# Reshaping a minibinder against thioredoxin

The starting design is an 87-residue minibinder that rests two helices and the loop between them against thioredoxin, a small redox protein. All structures and binding outcomes here come from computation, not from the bench.

Target sequence: MSAEIASSSVLQRCPSCGKQNRLKPGRLETSARCGACGTMIPAIGVPLEVDAGLFDQIVRASEAPVLVDFWAEWCGPCKMAAPEVARAAESLAGRAIVLKVDTERNGALAARYGVRAIPNFVVFQGGQPVSQRAGLMPSHELASWVASFAHPTATAQKRAP

Starting binder: DEYERYVKYLRIYYDDFKKRGGKRRPPWLSDDEELVEKYDEFVRSSMRKAYELKGLDVEELDRELDRIENDEEFDRFMKRLLEKLER

Here is the predicted structure of the unmutated complex.
């Protein structure tokens, strides 16, 4: 289940027919139907590399929690974190959105959220940062942390009364 | 590939350690002891996982790590570790 960024849009390829489908920033945590063949396209389960523009669109529009991984290519620990973030995104599919922001290309965005050390993880909900942690975390810790901010969706119930 | 993933983490870590002139503390983590501890814990956990998956003695690994007193000893340890795991 791959997703791509093109023209400030999230595209997801249909697993059945291969057609690219444009997804709305506020509906990334839900499944969709392919416009060409009607096949169900599962919720995004991979981290999305975004610039500041698409970051703003997704964070402001999403009702689900958004985990943002601030990273840089020169950062050894960030390279170690990347597979763990990918595994967390797979686990969080349907419940949260996972973004990656390259701090070398988006320094103003990183500064906006007080990113002073990387890897740096910020959870957003309702367009606002609600929790922030720096440093390496294994995938299950990332997923559990993000899930603690999620409200039940139509497809998943994560909170007990 | 769980094994390969942990060995890759250890290779990334060691290469970064060498680039820093053989110092275990990354300069970009600055003086934040909590972040350094998270980094070290992640690396040690990766070592243990690789050992478990290869059927090696995790308790001996821990004892060797606890005996390391300086960066030069650590460098030699990591070199031997990676030679063992990447074989």
């Amino acid at each position: 289940m791959s997703a791509e960024i093109a023209s400030s849009s999230v595209l997801q390829r249909c697993p059945s027919c291969g057609k690219q489908n444009r997804l709305k920033p506020g509906r990334l945590e839900t499944s969709a139907r392919c416009g060409a063949c009607g096949t169900m396209i599962p919720a995004i389960g991979v981290p999305l590399e975004v610039d500041a523009g698409l970051f703003d669109q997704i964070v402001r529009a999403s009702e689900a929690p958004v985990l943002v991984d601030f990273w840089a290519e020169w950062c050894g620990p960030c390279k170690m974190a990347a597979p763990e973030v990918a595994r967390a995104a797979e686990s969080l599919a349907g419940r949260a959105i996972v973004l990656k922001v390259d701090t070398e290309r988006n320094g103003a965005l990183a500064a906006r959220y007080g990113v002073r050390a990387i890897p740096n993880f910020v959870v957003f909900q309702g367009g606002q940062p609600v929790s922030q942690r720096a440093g390496l975390m294994p995938s299950h810790e990332l997923a559990s942390w993000v899930a603690s901010f999620a409200h039940p969706t139509a497809t998943a119930q994560k909170r007990a009364p | 590939d769980e094994y390969e993933r942990y060995v890759k983490y250890l290779r990334i870590y060691y290469d970064d350690f060498k680039k820093r002139g053989g110092k275990r503390r990354p300069p970009w983590l600055s003086d934040d002891e909590e972040l350094v501890e998270k980094y070290d814990e992640f690396v040690r956990s990766s070592m243990r996982k690789a050992y478990e998956l290869k059927g090696l003695d995790v308790e001996e690994l821990d004892r060797e790590l606890d005996r390391i007193e300086n960066d030069e000893e650590f460098d030699r340890f990591m070199k031997r570790l990676l030679e063992k795991l990447e074989r």

On the binder's first helix, Arg5 forms a salt bridge with the target's Glu84, while Tyr9 and Ile12 lie against its Met80. The loop sets Trp28 on the target's Pro77. From the second helix, Leu35 and Lys38 meet the target's Ala134, and Tyr39 and Phe42 cover its Met80 and Leu136.

Every substitution is in the binder, and each mutant is compared with the template, the best design so far.

## Tyrosine 9 to glutamine, aspartate 16 to alanine

Tyr9 packs against the target's Met80, Pro83 and Glu84 and hydrogen-bonds to Glu84. Asp16 grazes its Gly76. If I introduce these substitutions, does binding go down?

Prediction: Yes, it drops sharply.

No reliable bound structure emerges. Glutamine can hydrogen-bond but lacks a broad ring, a plausible cost, though Ala16 may contribute.

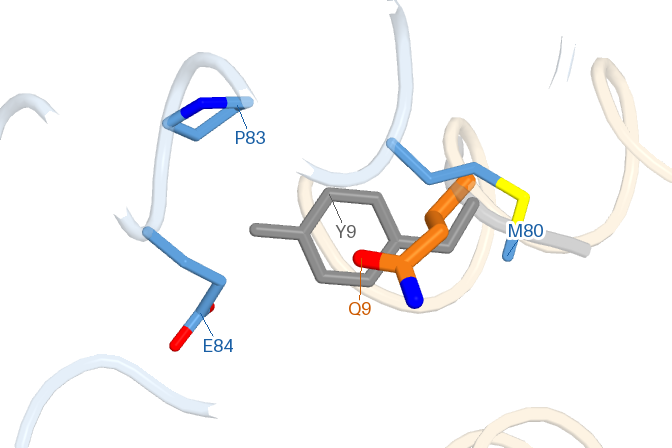
Tyrosine 9 to glutamine, overlaid on the template's pose near Met80, Pro83 and Glu84, with the old side chain gray, the new one orange and target residues blue. Throughout, dashed lines are the polar contacts of just the one model drawn; the text follows the consensus of the predictions, so the two can differ.

## Leucine 35 to alanine, lysine 38 to arginine

Leu35 rests on the target's Ala134, and Lys38 hydrogen-bonds to that residue's backbone. Would you keep this mutant or drop it?

Prediction: Keep it; binding improves.

Ala35 still touches Ala134. Arg38 keeps the hydrogen bond and packs against the target's Arg133 despite their like charges. The binder's Tyr13 now reaches Met80, and its Phe42 reaches Pro138. A smaller residue 35 may let the helix settle closer, though either substitution could be responsible. This becomes the template.

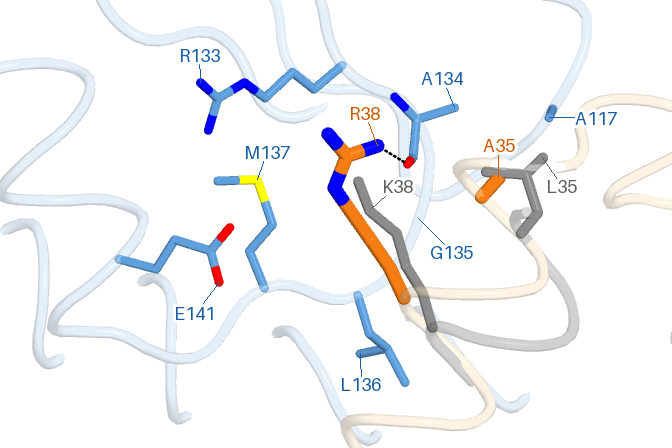
Leucine 35 to alanine and lysine 38 to arginine, near target Arg133, Ala134 and Glu141.

## Tyrosine 9 to asparagine, tyrosine 13 to lysine, phenylalanine 42 to methionine

All three rings touch the target's Met80, and Phe42 also spans its Glu84 and Leu136 through Pro138. If we swap them out, does the binder hold on any differently?

Prediction: Yes, it loses hold badly.

The mutant finds no convincing placement. Stripping so much aromatic surface from around Met80 probably undermines the hydrophobic center of the interface.

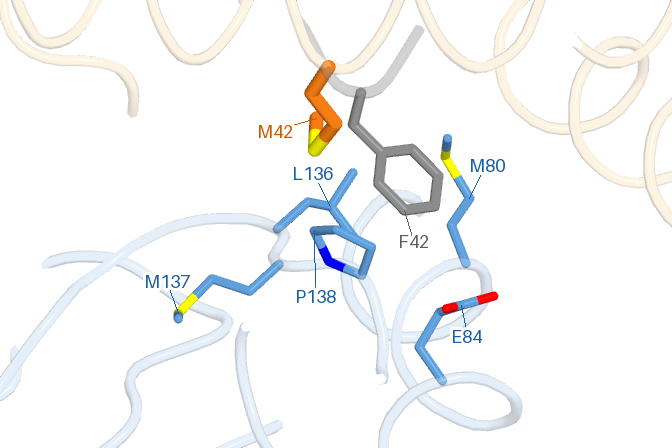
Phenylalanine 42 to methionine, overlaid on the template's pose near target Met80, Leu136 and Pro138.

## Tyrosine 9 to glutamate, arginine 38 to glutamine

Tyr9 hydrogen-bonds to the target's Glu84, and Arg38 to its Ala134 backbone. For binding, is this a gain, a loss or neutral?

Prediction: A large loss.

The bound arrangement becomes uncertain. Glu9 would put negative charge beside Glu84, and the shorter Gln38 might miss the backbone.

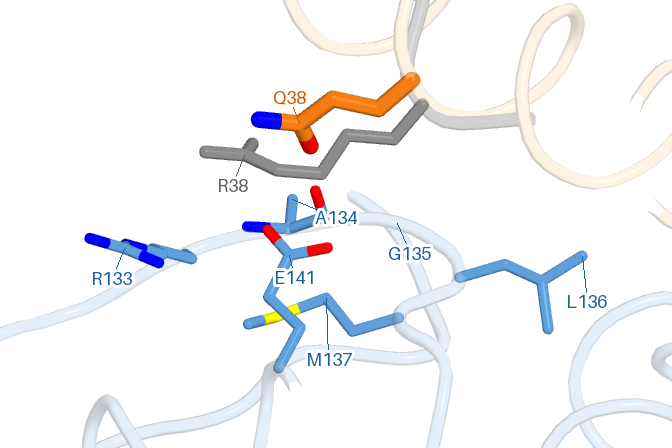
Arginine 38 to glutamine, overlaid on the template's pose near target Arg133, Ala134 and Glu141.

## Tyrosine 9 to tryptophan, lysine 19 to tyrosine, leucine 29 to lysine

Tyr9 lies across the target's Met80, Pro83 and Glu84. Lys19 brushes its Trp74, and Leu29 its Ala117 and Ile118. Does binding survive intact?

Prediction: No, it weakens greatly.

There is no dependable complex to inspect. Tryptophan is aromatic but bulkier and lacks tyrosine's hydroxyl, so it may fit poorly. The other substitutions cloud that reading.

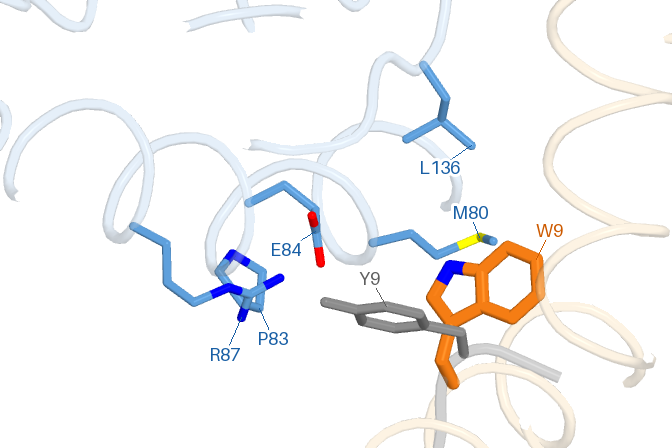
Tyrosine 9 to tryptophan, overlaid on the template's pose near target Met80, Pro83 and Glu84.

## Tyrosine 9 to glutamate, leucine 29 to lysine

Here Arg38 stays, while Tyr9 on the target's Met80 and Glu84 and Leu29 near its Ile118 both give way to charged residues. Is this a stronger binder than the template, or a weaker one?

Prediction: A much weaker one.

Again the placement is unreliable. Both Glu9 mutants fare badly, which points toward position 9, although each has a second substitution.

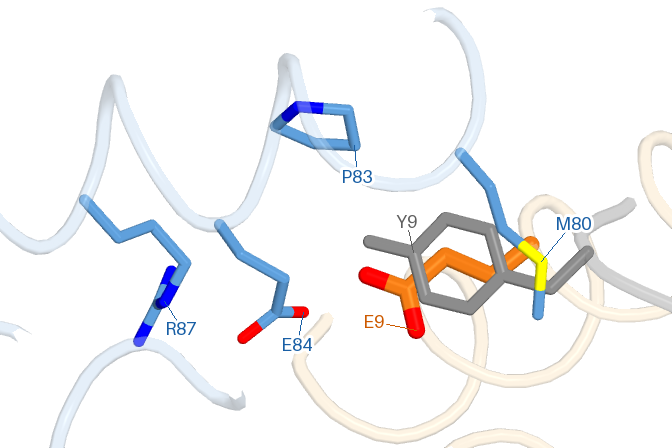
Tyrosine 9 to glutamate, near target Met80, Pro83, Glu84 and Arg87.

## Tyrosine 39 to phenylalanine, phenylalanine 42 to tyrosine

Tyr39 touches the target's Pro77 and Leu136, while Phe42 nestles between its Met80 and Pro138. If I move the hydroxyl from one ring to the other, does binding go down?

Prediction: Yes, it falls steeply.

No trustworthy binding mode appears. A hydroxyl at 42 may be hard to accommodate in such greasy surroundings, but its effect is not isolated.

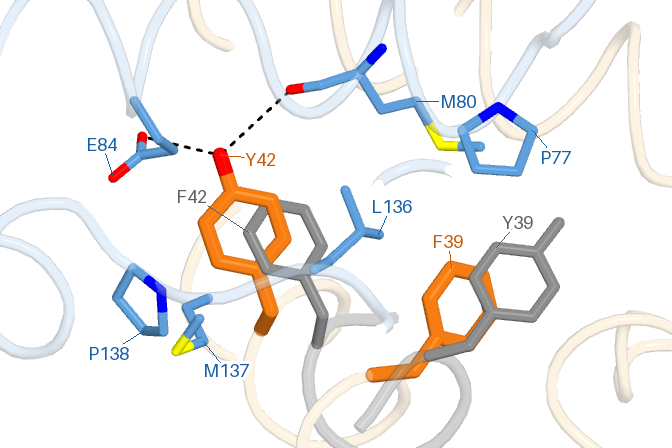
Tyrosine 39 to phenylalanine and phenylalanine 42 to tyrosine, near target Pro77, Met80 and Leu136.

## Lysine 19 to valine, arginine 38 to phenylalanine

Lys19 skims the target's Trp74. Arg38 lies along its Arg133 and bonds to its Ala134 backbone. Keep this mutant or drop it?

Prediction: Drop it; binding suffers heavily.

The binder has no clear resting place. Phenylalanine's side chain cannot donate that hydrogen bond, which seems likelier to matter than the light contact at 19.

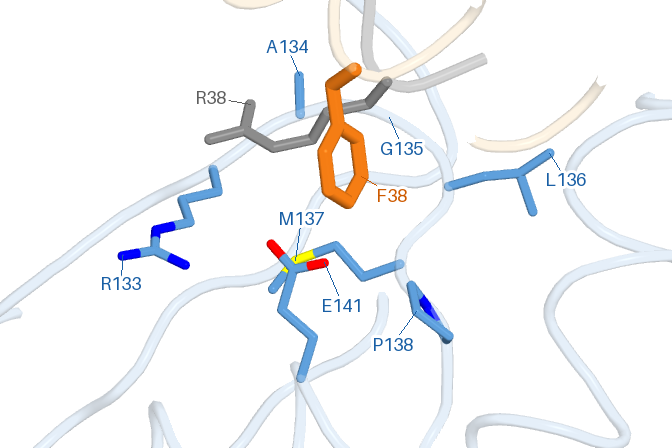
Arginine 38 to phenylalanine, overlaid on the template's pose near target Arg133, Ala134 and Met137.

## Isoleucine 12 to valine, tryptophan 28 to tyrosine, phenylalanine 42 to leucine

Ile12 touches the target's Gly76, Lys79 and Met80, Trp28 its Trp74 and Pro77, and Phe42 its Met80 and Leu136. With these swaps, does the binder's grip change?

Prediction: Yes, it loosens drastically.

No credible complex forms. Each substitution is conservative, but all shrink a side chain, and together they may leave gaps.

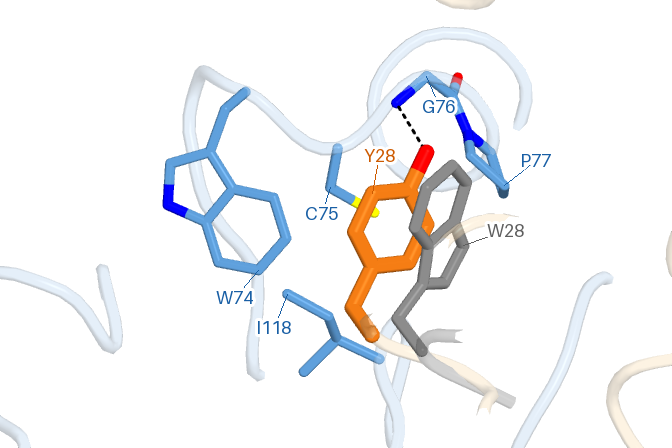
Tryptophan 28 to tyrosine, near target Trp74, Pro77 and Ile118.

## Tyrosine 13 to histidine, tyrosine 39 to isoleucine, phenylalanine 42 to tyrosine

Tyr13 and Phe42 share the target's Met80, and Tyr39 meets its Pro77 and Leu136. Gain, loss or neutral?

Prediction: A heavy loss.

The docking is again unresolved. Tyr42 is common to this mutant and the earlier hydroxyl swap, adding suspicion without proving blame.

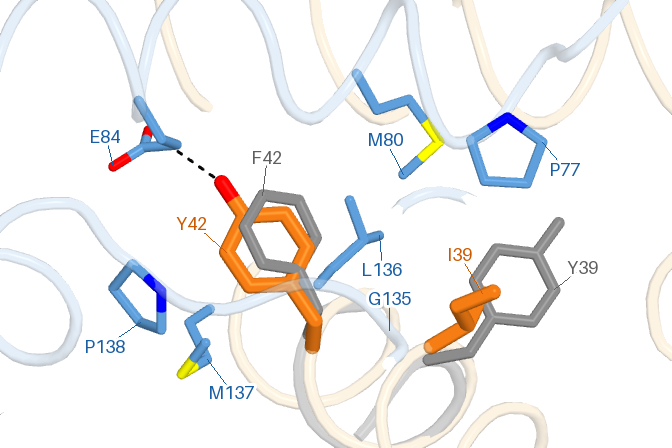
Tyrosine 39 to isoleucine and phenylalanine 42 to tyrosine, near target Pro77, Met80 and Leu136.

## Tyrosine 9 to tryptophan, arginine 38 to glutamate, phenylalanine 42 to aspartate

Tyr9 and Phe42 both contact the target's Met80 and Glu84, while Arg38 bonds to its Ala134 backbone. Does binding come through intact?

Prediction: No, it weakens severely.

No placement is convincing. Asp42 would bring charge into a hydrophobic patch near Glu84, and Glu38 cannot replace arginine as a hydrogen-bond donor. Either could be costly, as could Trp9.

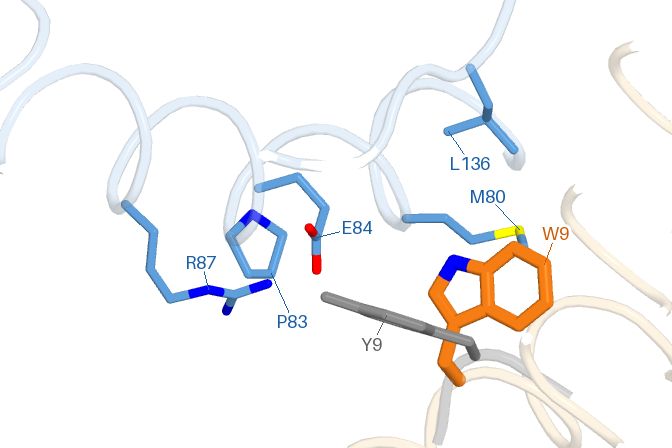
Tyrosine 9 to tryptophan, overlaid on the template's pose near target Met80, Glu84 and Arg87.

## Tryptophan 28 to glutamate, tyrosine 39 to methionine

Trp28 sits against the target's Trp74 and Pro77, and Tyr39 against its Pro77 and Leu136. Stronger than the template, or weaker?

Prediction: A stronger binder.

Glu28 contacts the target's Trp74, Cys75, Pro77 and Ile118, hydrogen-bonds to the Gly76 backbone, and pairs its own backbone with that of Ile118. The binder's Pro26 gains Pro77, while its Ile12 loses Gly76. Met39 only grazes its partners, so the new hydrogen bonds are the likelier explanation, though the substitutions are not tested separately. This is the new template.

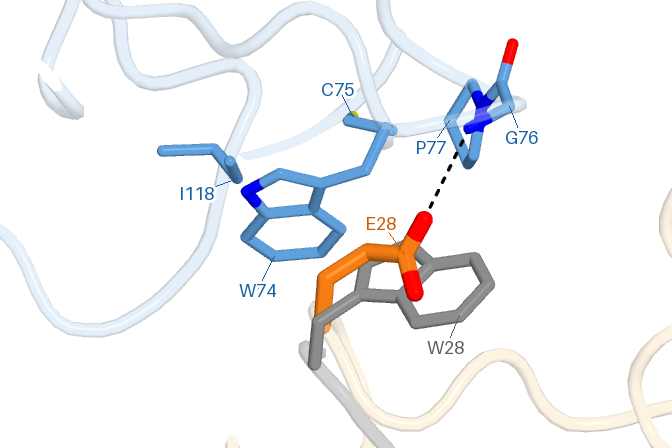
Tryptophan 28 to glutamate, near target Trp74, Cys75, Gly76, Pro77 and Ile118.

## Leucine 29 to isoleucine, alanine 35 to arginine

Leu29 lightly touches the target's Ala117 through Pro119 and Gly135. Ala35 sits on its Ala134. If I make these substitutions, does binding go down?

Prediction: Yes, by a wide margin.

The complex is no longer well defined. Arginine may crowd the space at Ala134, or isoleucine's branching may disturb the loop.

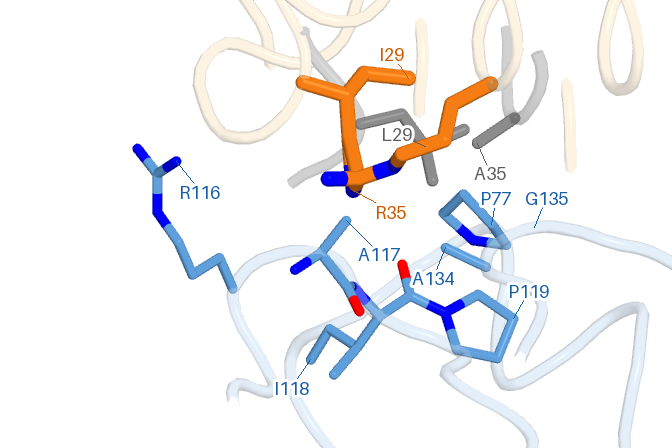
Leucine 29 to isoleucine and alanine 35 to arginine, overlaid on the template's pose near target Arg116, Ile118 and Ala134.

## Methionine 39 to leucine, asparagine 70 to serine, phenylalanine 74 to isoleucine

Met39 makes only glancing contact with the target's Pro77 and Leu136. The binder's Asn70 and Phe74 have no consistent contact with the target. Would you keep this mutant?

Prediction: Keep it; binding gets better.

Leu39 packs against the target's Met80 and Leu136, and the binder's Arg38 gains Met137. Ser70 and Ile74 remain off the interface. A snugger fit at 39 is the natural inference, although the other two could act through the fold. All three enter the template.

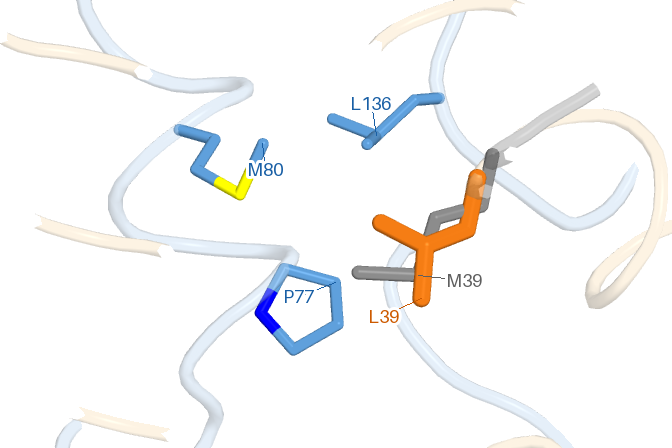
Methionine 39 to leucine, near target Pro77, Met80 and Leu136.

## Isoleucine 12 to leucine, leucine 39 to alanine

Ile12 rests on the target's Lys79 and Met80, and Leu39 on its Met80 and Leu136. Does the binder hold on differently after these swaps?

Prediction: Yes, far less well.

Leu12 keeps the same partners, but Ala39 loses Met80 and scarcely reaches Leu136. The target's Met137 gains the binder's Phe42 and loses its Arg38. A hollow left at 39 is the probable cause.

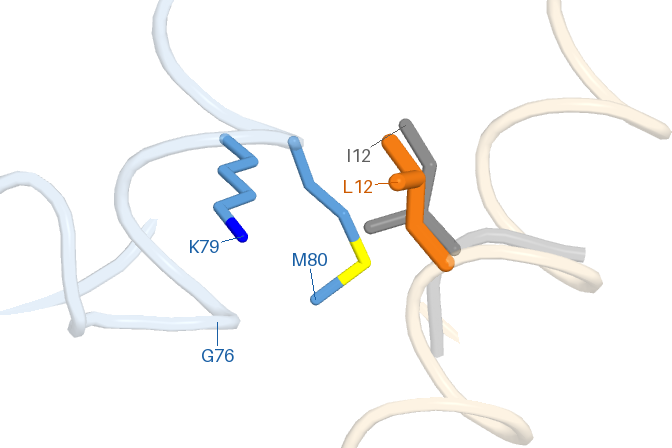
Isoleucine 12 to leucine, near target Gly76, Lys79 and Met80.

## Glutamate 28 to phenylalanine, alanine 35 to glycine, leucine 39 to tyrosine

Glu28 bonds to the target's backbone at Gly76 and Ile118. Ala35 touches its Ala134, and Leu39 its Met80 and Leu136. Gain, loss or neutral?

Prediction: A major loss.

Phe28 retains only Pro77, and both hydrogen bonds vanish. The binder's Pro26 loses Pro77, while its Ile12 regains Gly76. Gly35 just brushes Ala134 and Gly135, and Tyr39 covers Pro77, Met80 and Leu136. The lost loop bonds probably matter, and glycine may also loosen the helix.

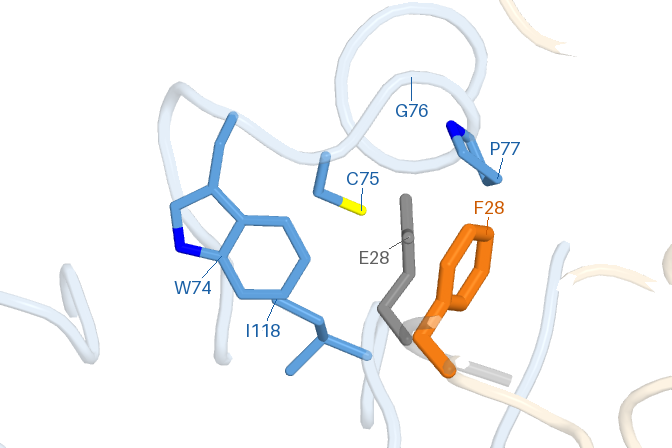
Glutamate 28 to phenylalanine, near target Trp74, Gly76, Pro77 and Ile118.

## What thioredoxin wants from a binder

The best design carries Glu28, Ala35, Arg38, Leu39, Ser70 and Ile74. It has a confidently modelled interface and is predicted to bind far better than the start.

Final binder: DEYERYVKYLRIYYDDFKKRGGKRRPPELSDDEEAVERLDEFVRSSMRKAYELKGLDVEELDRELDRIESDEEIDRFMKRLLEKLER

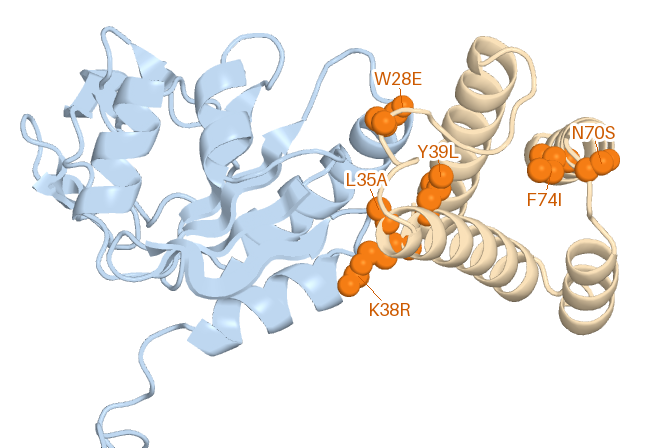
The final complex, with the target pale blue, the binder pale orange and side chains that differ from the start as orange spheres.

The predictions favor a hydrophobic cover over the target's Met80 and Leu136, built from the binder's Ile12, Tyr13, Leu39 and Phe42. Beside it, Tyr9 packs on the target's Pro83 and joins Arg5 in bonding to Glu84. Every mutant altering Tyr9 or Phe42 fares much worse, though neither is ever changed alone.

At the edges, they favor polar side chains that reach the target's backbone: Glu28 to Gly76, and Arg38 to Ala134. In the final model, Arg38 also forms a salt bridge with the target's Glu141. Alanine suits position 35, against Ala134.

With the caveat that these substitutions all come in combinations, the predictions argue against an acid at 9, polar groups at 42, a ring in place of Glu28, arginine at 35, loss of the long basic side chain at 38, and shrinking 39 to alanine.